# Side-chain swaps in a nanobody against an antibiotic biosynthesis monooxygenase family protein

The target was an antibiotic biosynthesis monooxygenase family protein from Pseudomonadota.

Target sequence: MDETSPVERQLAAEAAPAVLINLLTLDGADKARFPEAWTGDARFMRRQPGIIPTQLHRAIGESPTCLNHALWESTGTFRAAFTHPEFTARLSAYPSTAVASLHLFQQVAANGICAG

Starting nanobody, numbered sequentially: QVQLVESGGGVVQTGDSLMLSCTVSGHYSSTYPSGWFRQTPRKQREFVAAILAGGFLEIYGNSVKGRFTVSRDNAKNMVYLRMNSLKPEDTAVYFCAVASSNDIFWIFSHRYKYWGQGTQVTVSS

Modelled complex:
């Protein structure tokens, strides 16, 4: 059995900058409520040290999936925002059927392809 | 087949401190979040606090922020809730629970698979 989830270990690690990817899935009946809940979270997150503005994406077609993408100065700045009691309180605005798949990444350089 | 047993509840006065303990036994992953919830007869079960294995993340409900501290001792398979500056509003049955998955919605009780029987905390005014 997995002893530690990847995101928990990522939040403890030291990395700068950090790219946040969060895939959110909702039941179709709850899909209309997502923009309001996310907007509240986004307003809070915009005020936190170390964030570069977030972008919300909707899946193409009928998929109930949304993607949140953000850049943080470090894993540490994201961890501080993510564990803030105001953020925790705002999670209650999401439908109880919401499922989040959150992951932190570092950009990498590949010669001739991407700068990192 | 995970079993949880809370202890440490009781009757105390407003302003007192109390520490609850939860013994976790059986075959489970210690990497899943552990949480504390509380319930009064008239209300739904309220999220109190949660902690991930190793103590990397501690999450608190607004009503207890700054007063309560969640911790765990993986060597002893124990989860703790230290409650300071208790108020009559903290009177409830307190339950410990272990989640069945890792996602960010630790505040939802339906994300927890294993539950203790609960321990009563009563705070006199």
């Amino acid at each position: 059995m997995d002893e530690t989830s990847p995101v928990e270990r990522q939040l403890a690690a030291e990395a700068a900058p950090a790219v946040l990817i969060n895939l959110l899935t909702l039941d179709g009946a709850d899909k209309a409520r997502f923009p309001e809940a996310w907007t509240g979270d986004a307003r809070f997150m915009r005020r936190q040290p170390g964030i570069i503005p977030t972008q919300l994406h909707r899946a193409i077609g009928e998929s109930p999936t949304c993607l949140n993408h953000a850049l943080w100065e470090s894993t540490g700045t994201f961890r501080a925002a993510f564990t803030h009691p105001e953020f925790t309180a705002r999670l209650s605005a999401y439908p109880s059927t919401a499922v989040a798949s959150l992951h932190l990444f570092q950009q990498v350089a590949a010669n001739g392809i991407c700068a990192g | 087949q995970v079993q949880l047993v809370e202890s440490g509840g009781g009757v105390v006065q407003t302003g007192d401190s109390l520490m609850l303990s939860c013994t976790v036994s059986g075959h489970y992953s210690s990497t899943y979040p552990s949480g504390w919830f509380r319930q009064t007869p008239r209300k739904q079960r309220e999220f109190v606090a949660a902690i991930l294995a190793g103590g990397f993340l501690e999450i608190y409900g607004n009503s207890v922020k700054g007063r309560f501290t969640v911790s765990r001792d993986n060597a002893k398979n124990m989860v703790y809730l230290r409650m300071n500056s208790l108020k009559p509003e903290d009177t409830a049955v307190y339950f410990c629970a272990v989640a069945s998955s890792n996602d960010i919605f630790w505040i939802f009780s339906h994300r927890y698979k294993y539950w203790g029987q609960g321990t009563q905390v009563t705070v006199s005014s």

Every structure and binding verdict here came from a prediction of the interface, and none was measured.

## S to N at position 29, D to N at 103, R to F at 111

This mutant was predicted to bind less strongly than the starting design. In the binder, S29 had made no steady contact and D103 had only grazed target A100, but R111 had hydrogen-bonded to the target backbone at S96 and A98. A phenyl ring cannot donate those bonds, which may explain the loss, although the mutant could not be placed reliably.

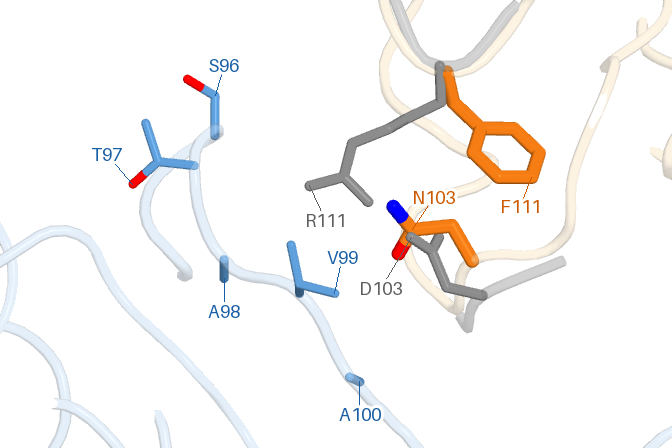
R to F at 111 and D to N at 103, overlaid on the earlier pose beside target S96 to A100, with old side chains gray, new ones orange and target residues blue. These views use one predicted model apiece and draw its polar contacts as dashes; a bond that most other predictions lack is treated as absent in the text.

## Y to T at position 32, L to W at 52, L to Y at 57

These swaps gave a weaker predicted hit than the start, with no dependable pose. Binder L52 had rested against target E8, and L57 against target L11, F82 and T83, while Y32 had no regular partner. Larger rings may have crowded CDR2 against the target helices.

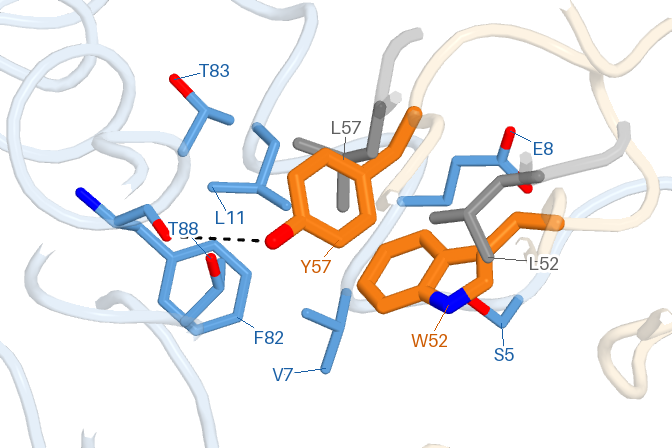
L to Y at 57 and L to W at 52, near target E8, L11, F82 and T83.

## F to W at position 105

Modelled with the target, this mutant looked weaker than the start. F105 in CDR3 had sat in a largely hydrophobic pocket formed by target L24, L91, Y94, A98, V99 and A100. The new pose was uncertain, but the lone swap suggested that the bigger indole fitted poorly there.

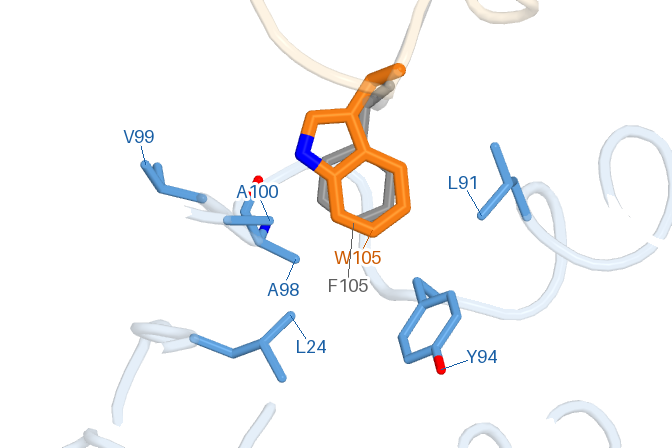
F to W at 105, among target L24, L91, Y94 and A98 to A100.

## P to I at position 33, L to G at 57, F to L at 105

The prediction had this mutant binding less well than the start, in no clear orientation. Glycine removed the side chain that had met target L11, F82 and T83, and leucine probably filled the pocket around binder position 105 less fully. Binder P33 had no lasting contact but could have shaped CDR1.

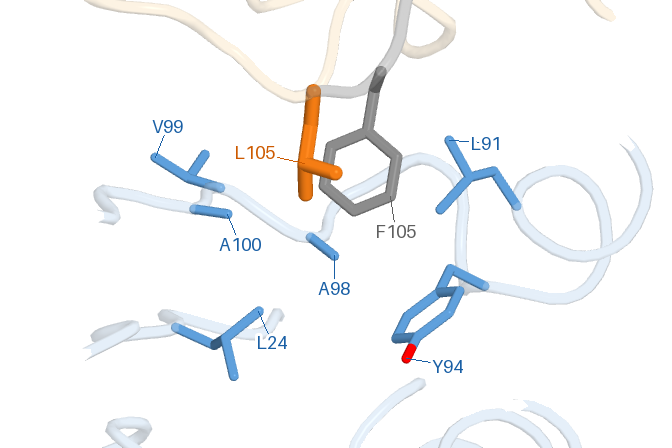
F to L at 105, with target L24, L91, Y94 and V99.

## Y to F at position 32, I to L at 59, I to S at 104

The computed result was a weaker hit than the start, without a trustworthy pose. Binder I59 had touched target T83 and T88, and I104 had covered target F82 and A100. A small polar serine on that greasy patch was a plausible culprit, though the two milder swaps could have contributed.

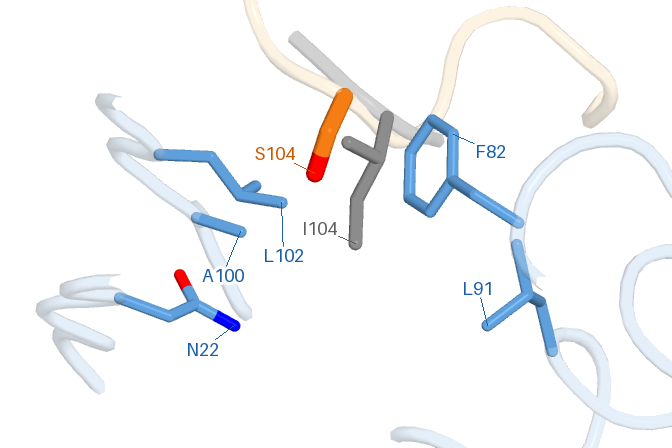
I to S at 104, near target F82, A100 and L102.

## L to E at position 57, I to N at 104, F to I at 108

In the model, this mutant appeared weaker than the start and had no well-defined placement. Binder L57 and I104 had both leaned on target F82, so charged or polar replacements may have been costly to bury. The third swap removed a ring that had lain against target S92 and S96.

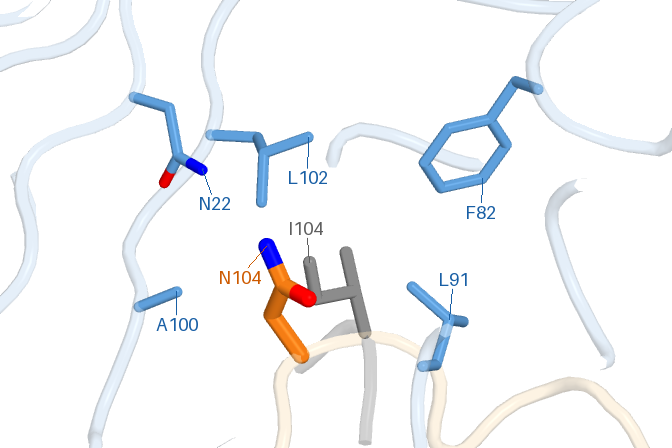
I to N at 104, beside target N22, F82 and A100.

## L to I at position 57

This mutant was predicted to bind more strongly than the start and became the current lead. The CDR2 side chain kept target L11 but traded F82 and T83 for R79. Since isoleucine matches leucine in size and is similarly greasy, the gain presumably came from shape, with its branch sitting closer to the backbone.

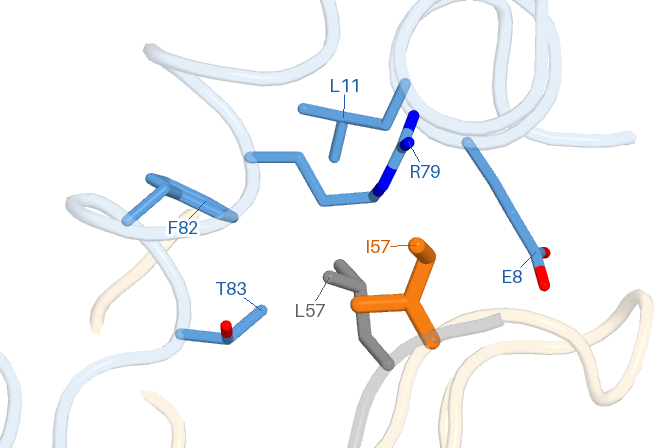
L to I at 57, with target L11, R79, F82 and T83.

## L to R at position 52, D to F at 103, R to N at 111

These swaps made a far weaker predicted hit than the current lead, and no pose could be trusted. Binder L52 had contacted target E8, and D103 had skimmed target V99 and A100. Asparagine was probably too short to reproduce the bonds from R111 to the target backbone, and any attraction between the new R52 and target E8 did not rescue the set.

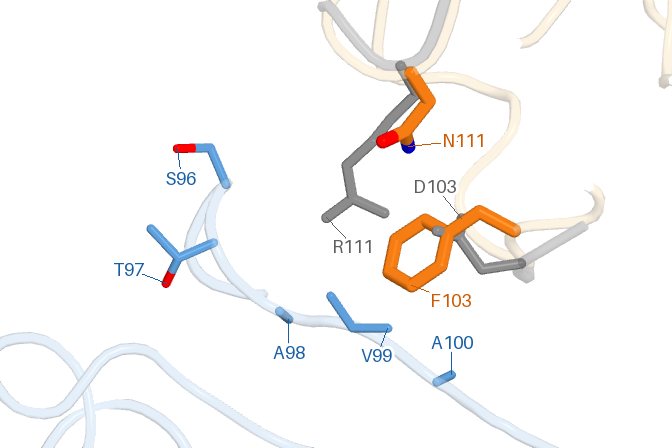
D to F at 103 and R to N at 111, overlaid on the earlier pose by target S96 to A100.

## F to Q at position 108, R to W at 111

The modelled mutant looked much weaker than the current lead, with its placement unresolved. It gave up both the binder ring against target L91 and S92 and the arginine bonded to target S96 and A98. Either loss could have loosened CDR3.

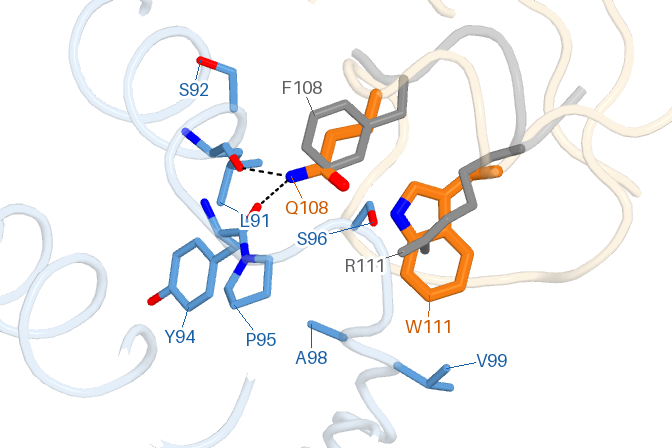
F to Q at 108 and R to W at 111, near target L91, S92, S96 and A98.

## S to A at position 30, H to N at 110

Predicted binding rose above that of the current lead, and both swaps were kept. Binder A30 brushed target E3, where serine had made no steady contact. N110 retained the hydrogen bond to the target S96 backbone without histidine's packing, and binder F108 picked up target P95. The smaller donor may have let CDR3 settle, but neither swap was tested alone.

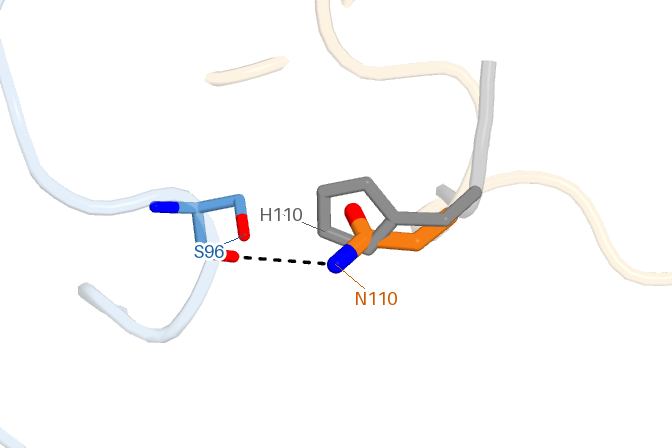
H to N at 110, next to target S96.

## I to V at position 107, F to K at 108

This pair gave a predicted hit comparable to the current lead and was not carried forward. Binder V107 kept target L91 and S92 and added T88. K108 lost the ring's contacts with target P95 and S96, but lay along S92 and Y94 and hydrogen-bonded to their backbone. Polar bonds may have offset lost packing.

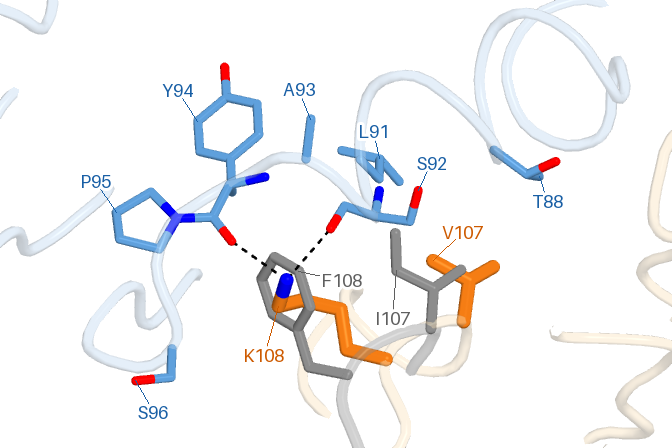
F to K at 108 and I to V at 107, with target T88, L91, S92 and Y94.

## L to F at position 52, F to W at 108

In the modelled complex, this mutant seemed about as good as the current lead, which stayed. Binder F52 met target E8 just as leucine had, while W108 held target S92 and S96 but lost P95. The extra bulk found no new partners.

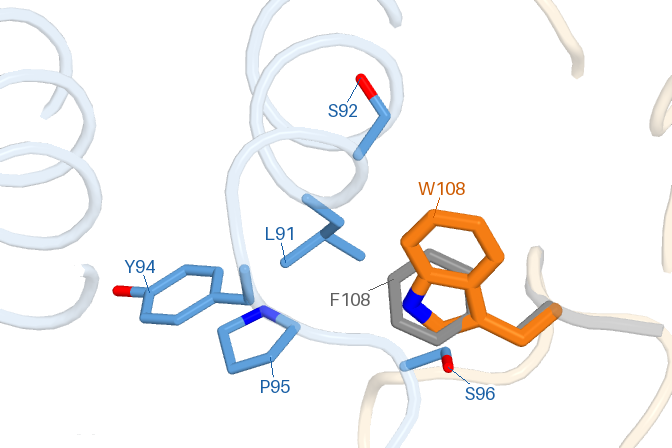
F to W at 108, beside target S92, P95 and S96.

## A to G at position 53, I to F at 59, I to V at 107

This mutant was computed to bind more tightly than the current lead and replaced it. Binder G53 preserved a backbone hydrogen bond to target E8. Position 59 moved from target T88 to F82 and T83, while 107 kept L91 and exchanged S92 for T88.

Elsewhere, binder I57 gained target A12, N74 gained E3 and F108 gained Y94. Aromatic packing on target F82 and a more pliable CDR2 were both plausible contributors.

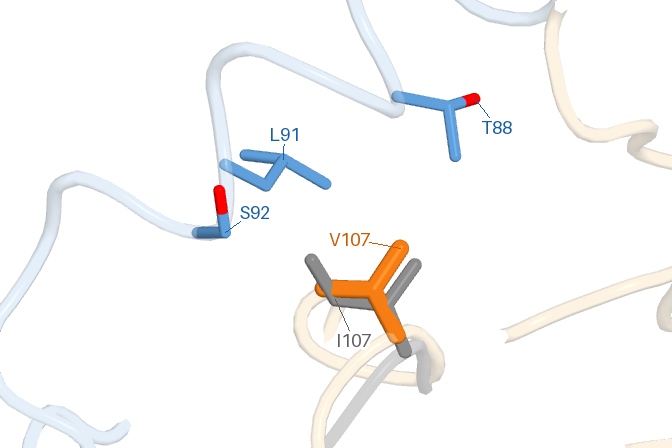
I to V at 107, against target T88, L91 and S92.

## G to A at position 53, I to L at 57, F to N at 108

The result was a weaker predicted hit than the current lead. Binder A53 still bonded to target E8, but L57 lost E8 and A12, and N108 only skimmed the stretch that the ring had covered. Binder V107 gained target S92, yet A30 and N74 left E3, and N110 lost its bond to S96. The interface seemed to have loosened in several places.

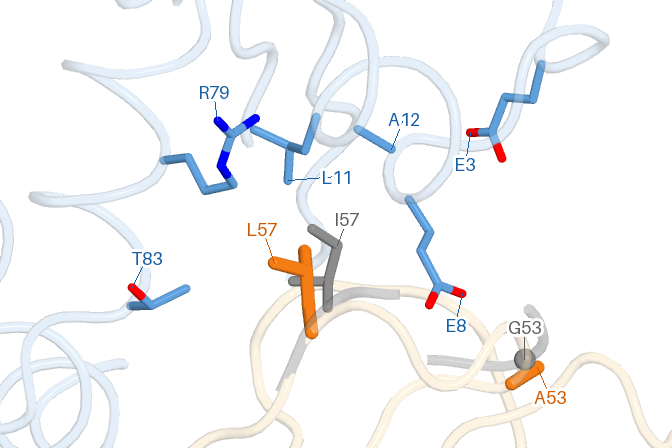
I to L at 57 and G to A at 53, near target E8, L11, A12 and R79.

## G to R at position 53, N to Q at 102

Modelled on the target, this mutant appeared weaker than the current lead. Binder R53 kept the backbone bond to target E8 but showed no salt bridge despite the nearby acids, and Q102 grazed target S5 as asparagine had. Binder I57 lost target A12 and N74 lost E3, perhaps because arginine nudged CDR2 aside.

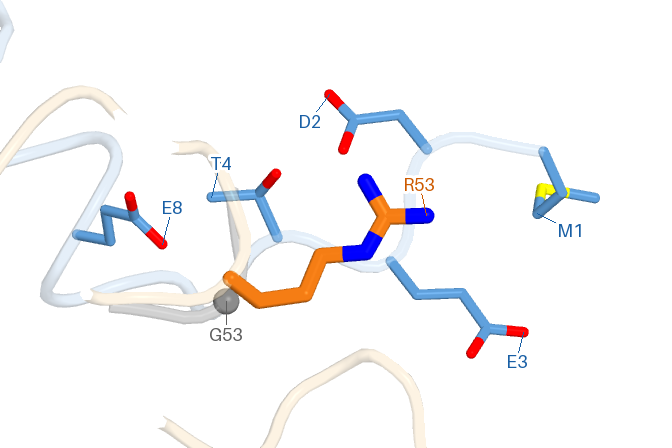
G to R at 53, with target D2, E3, T4 and E8.

## G to L at position 53, R to K at 111

This mutant was expected to bind far less strongly than the current lead. Binder K111 bonded to the target backbone only at A98, whereas arginine's broader head had also reached S96. L53 held its backbone bond to target E8, but binder G54 and G55 lost theirs, and A30 left target E3. Both polar anchors suffered, so the blame could not be assigned to one swap.

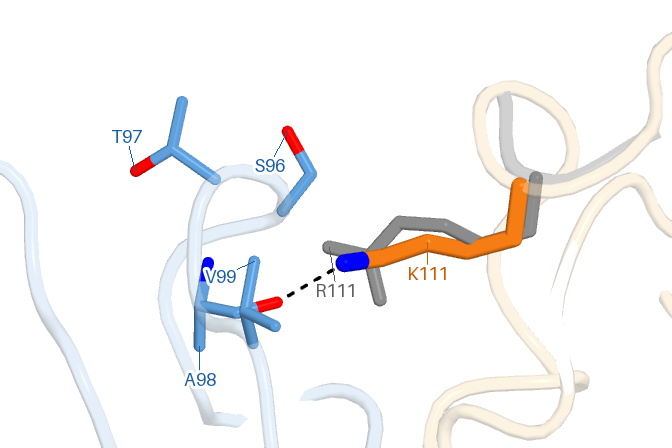
R to K at 111, beside target S96 to V99.

## T to S at position 31, F to L at 56, W to F at 106

These swaps produced a stronger predicted hit than the current lead and were kept. Binder S31 still touched target E3, and L56 preserved both the backbone bond to E8 and the packing against E8 and A12. Only position 106 changed partners, from target F82 to T88 and L91. The smaller ring may have suited that helix better, though the contacts could not establish which swap helped.

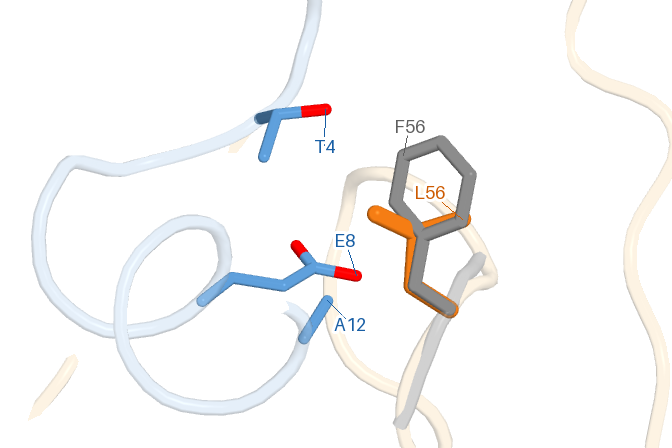
F to L at 56, near target T4, E8 and A12.

## The final design and what the predictions favored

That last mutant was the best overall, predicted to bind far better than the start, with moderate confidence in its modelled interface. It carried A30, S31, G53, L56, I57, F59, F106, V107 and N110.

Final sequence: QVQLVESGGGVVQTGDSLMLSCTVSGHYSASYPSGWFRQTPRKQREFVAAILGGGLIEFYGNSVKGRFTVSRDNAKNMVYLRMNSLKPEDTAVYFCAVASSNDIFFVFSNRYKYWGQGTQVTVSS

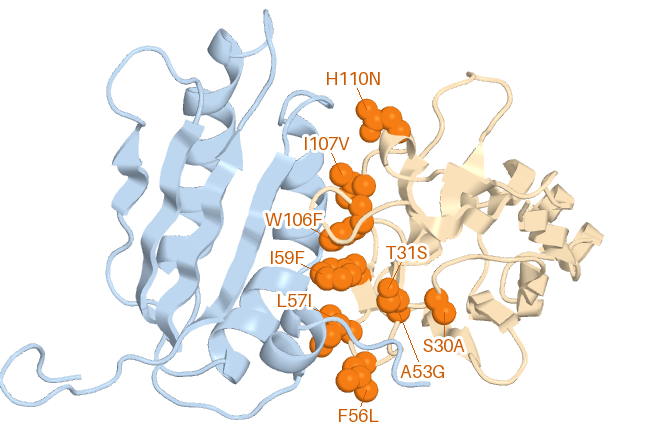
The whole final complex, with the target pale blue, the binder pale orange and side chains that differ from the start as orange spheres.

The predictions favored a hydrophobic center between two polar anchors. In the center, binder F105 occupied the pocket by target L24, L91 and Y94, with I104 and F59 on target F82 and I57 by target L11. Binder F106, V107 and F108 covered target T88 to S96. One anchor was the backbone of binder 53 to 56 around target E8, with glycine at 53 in the best designs. The other was binder N110 and R111, bonding to the target backbone around S96 and A98.

The cleanest evidence came from single swaps, which favored I over L at 57 and F over W at 105. Combined swaps argued more tentatively against replacing R111, putting polar residues at 57 or 104, or adding bulk at 53. Position 108 seemed more tolerant, taking K or W in mutants of similar predicted strength, although N appeared in a weaker one.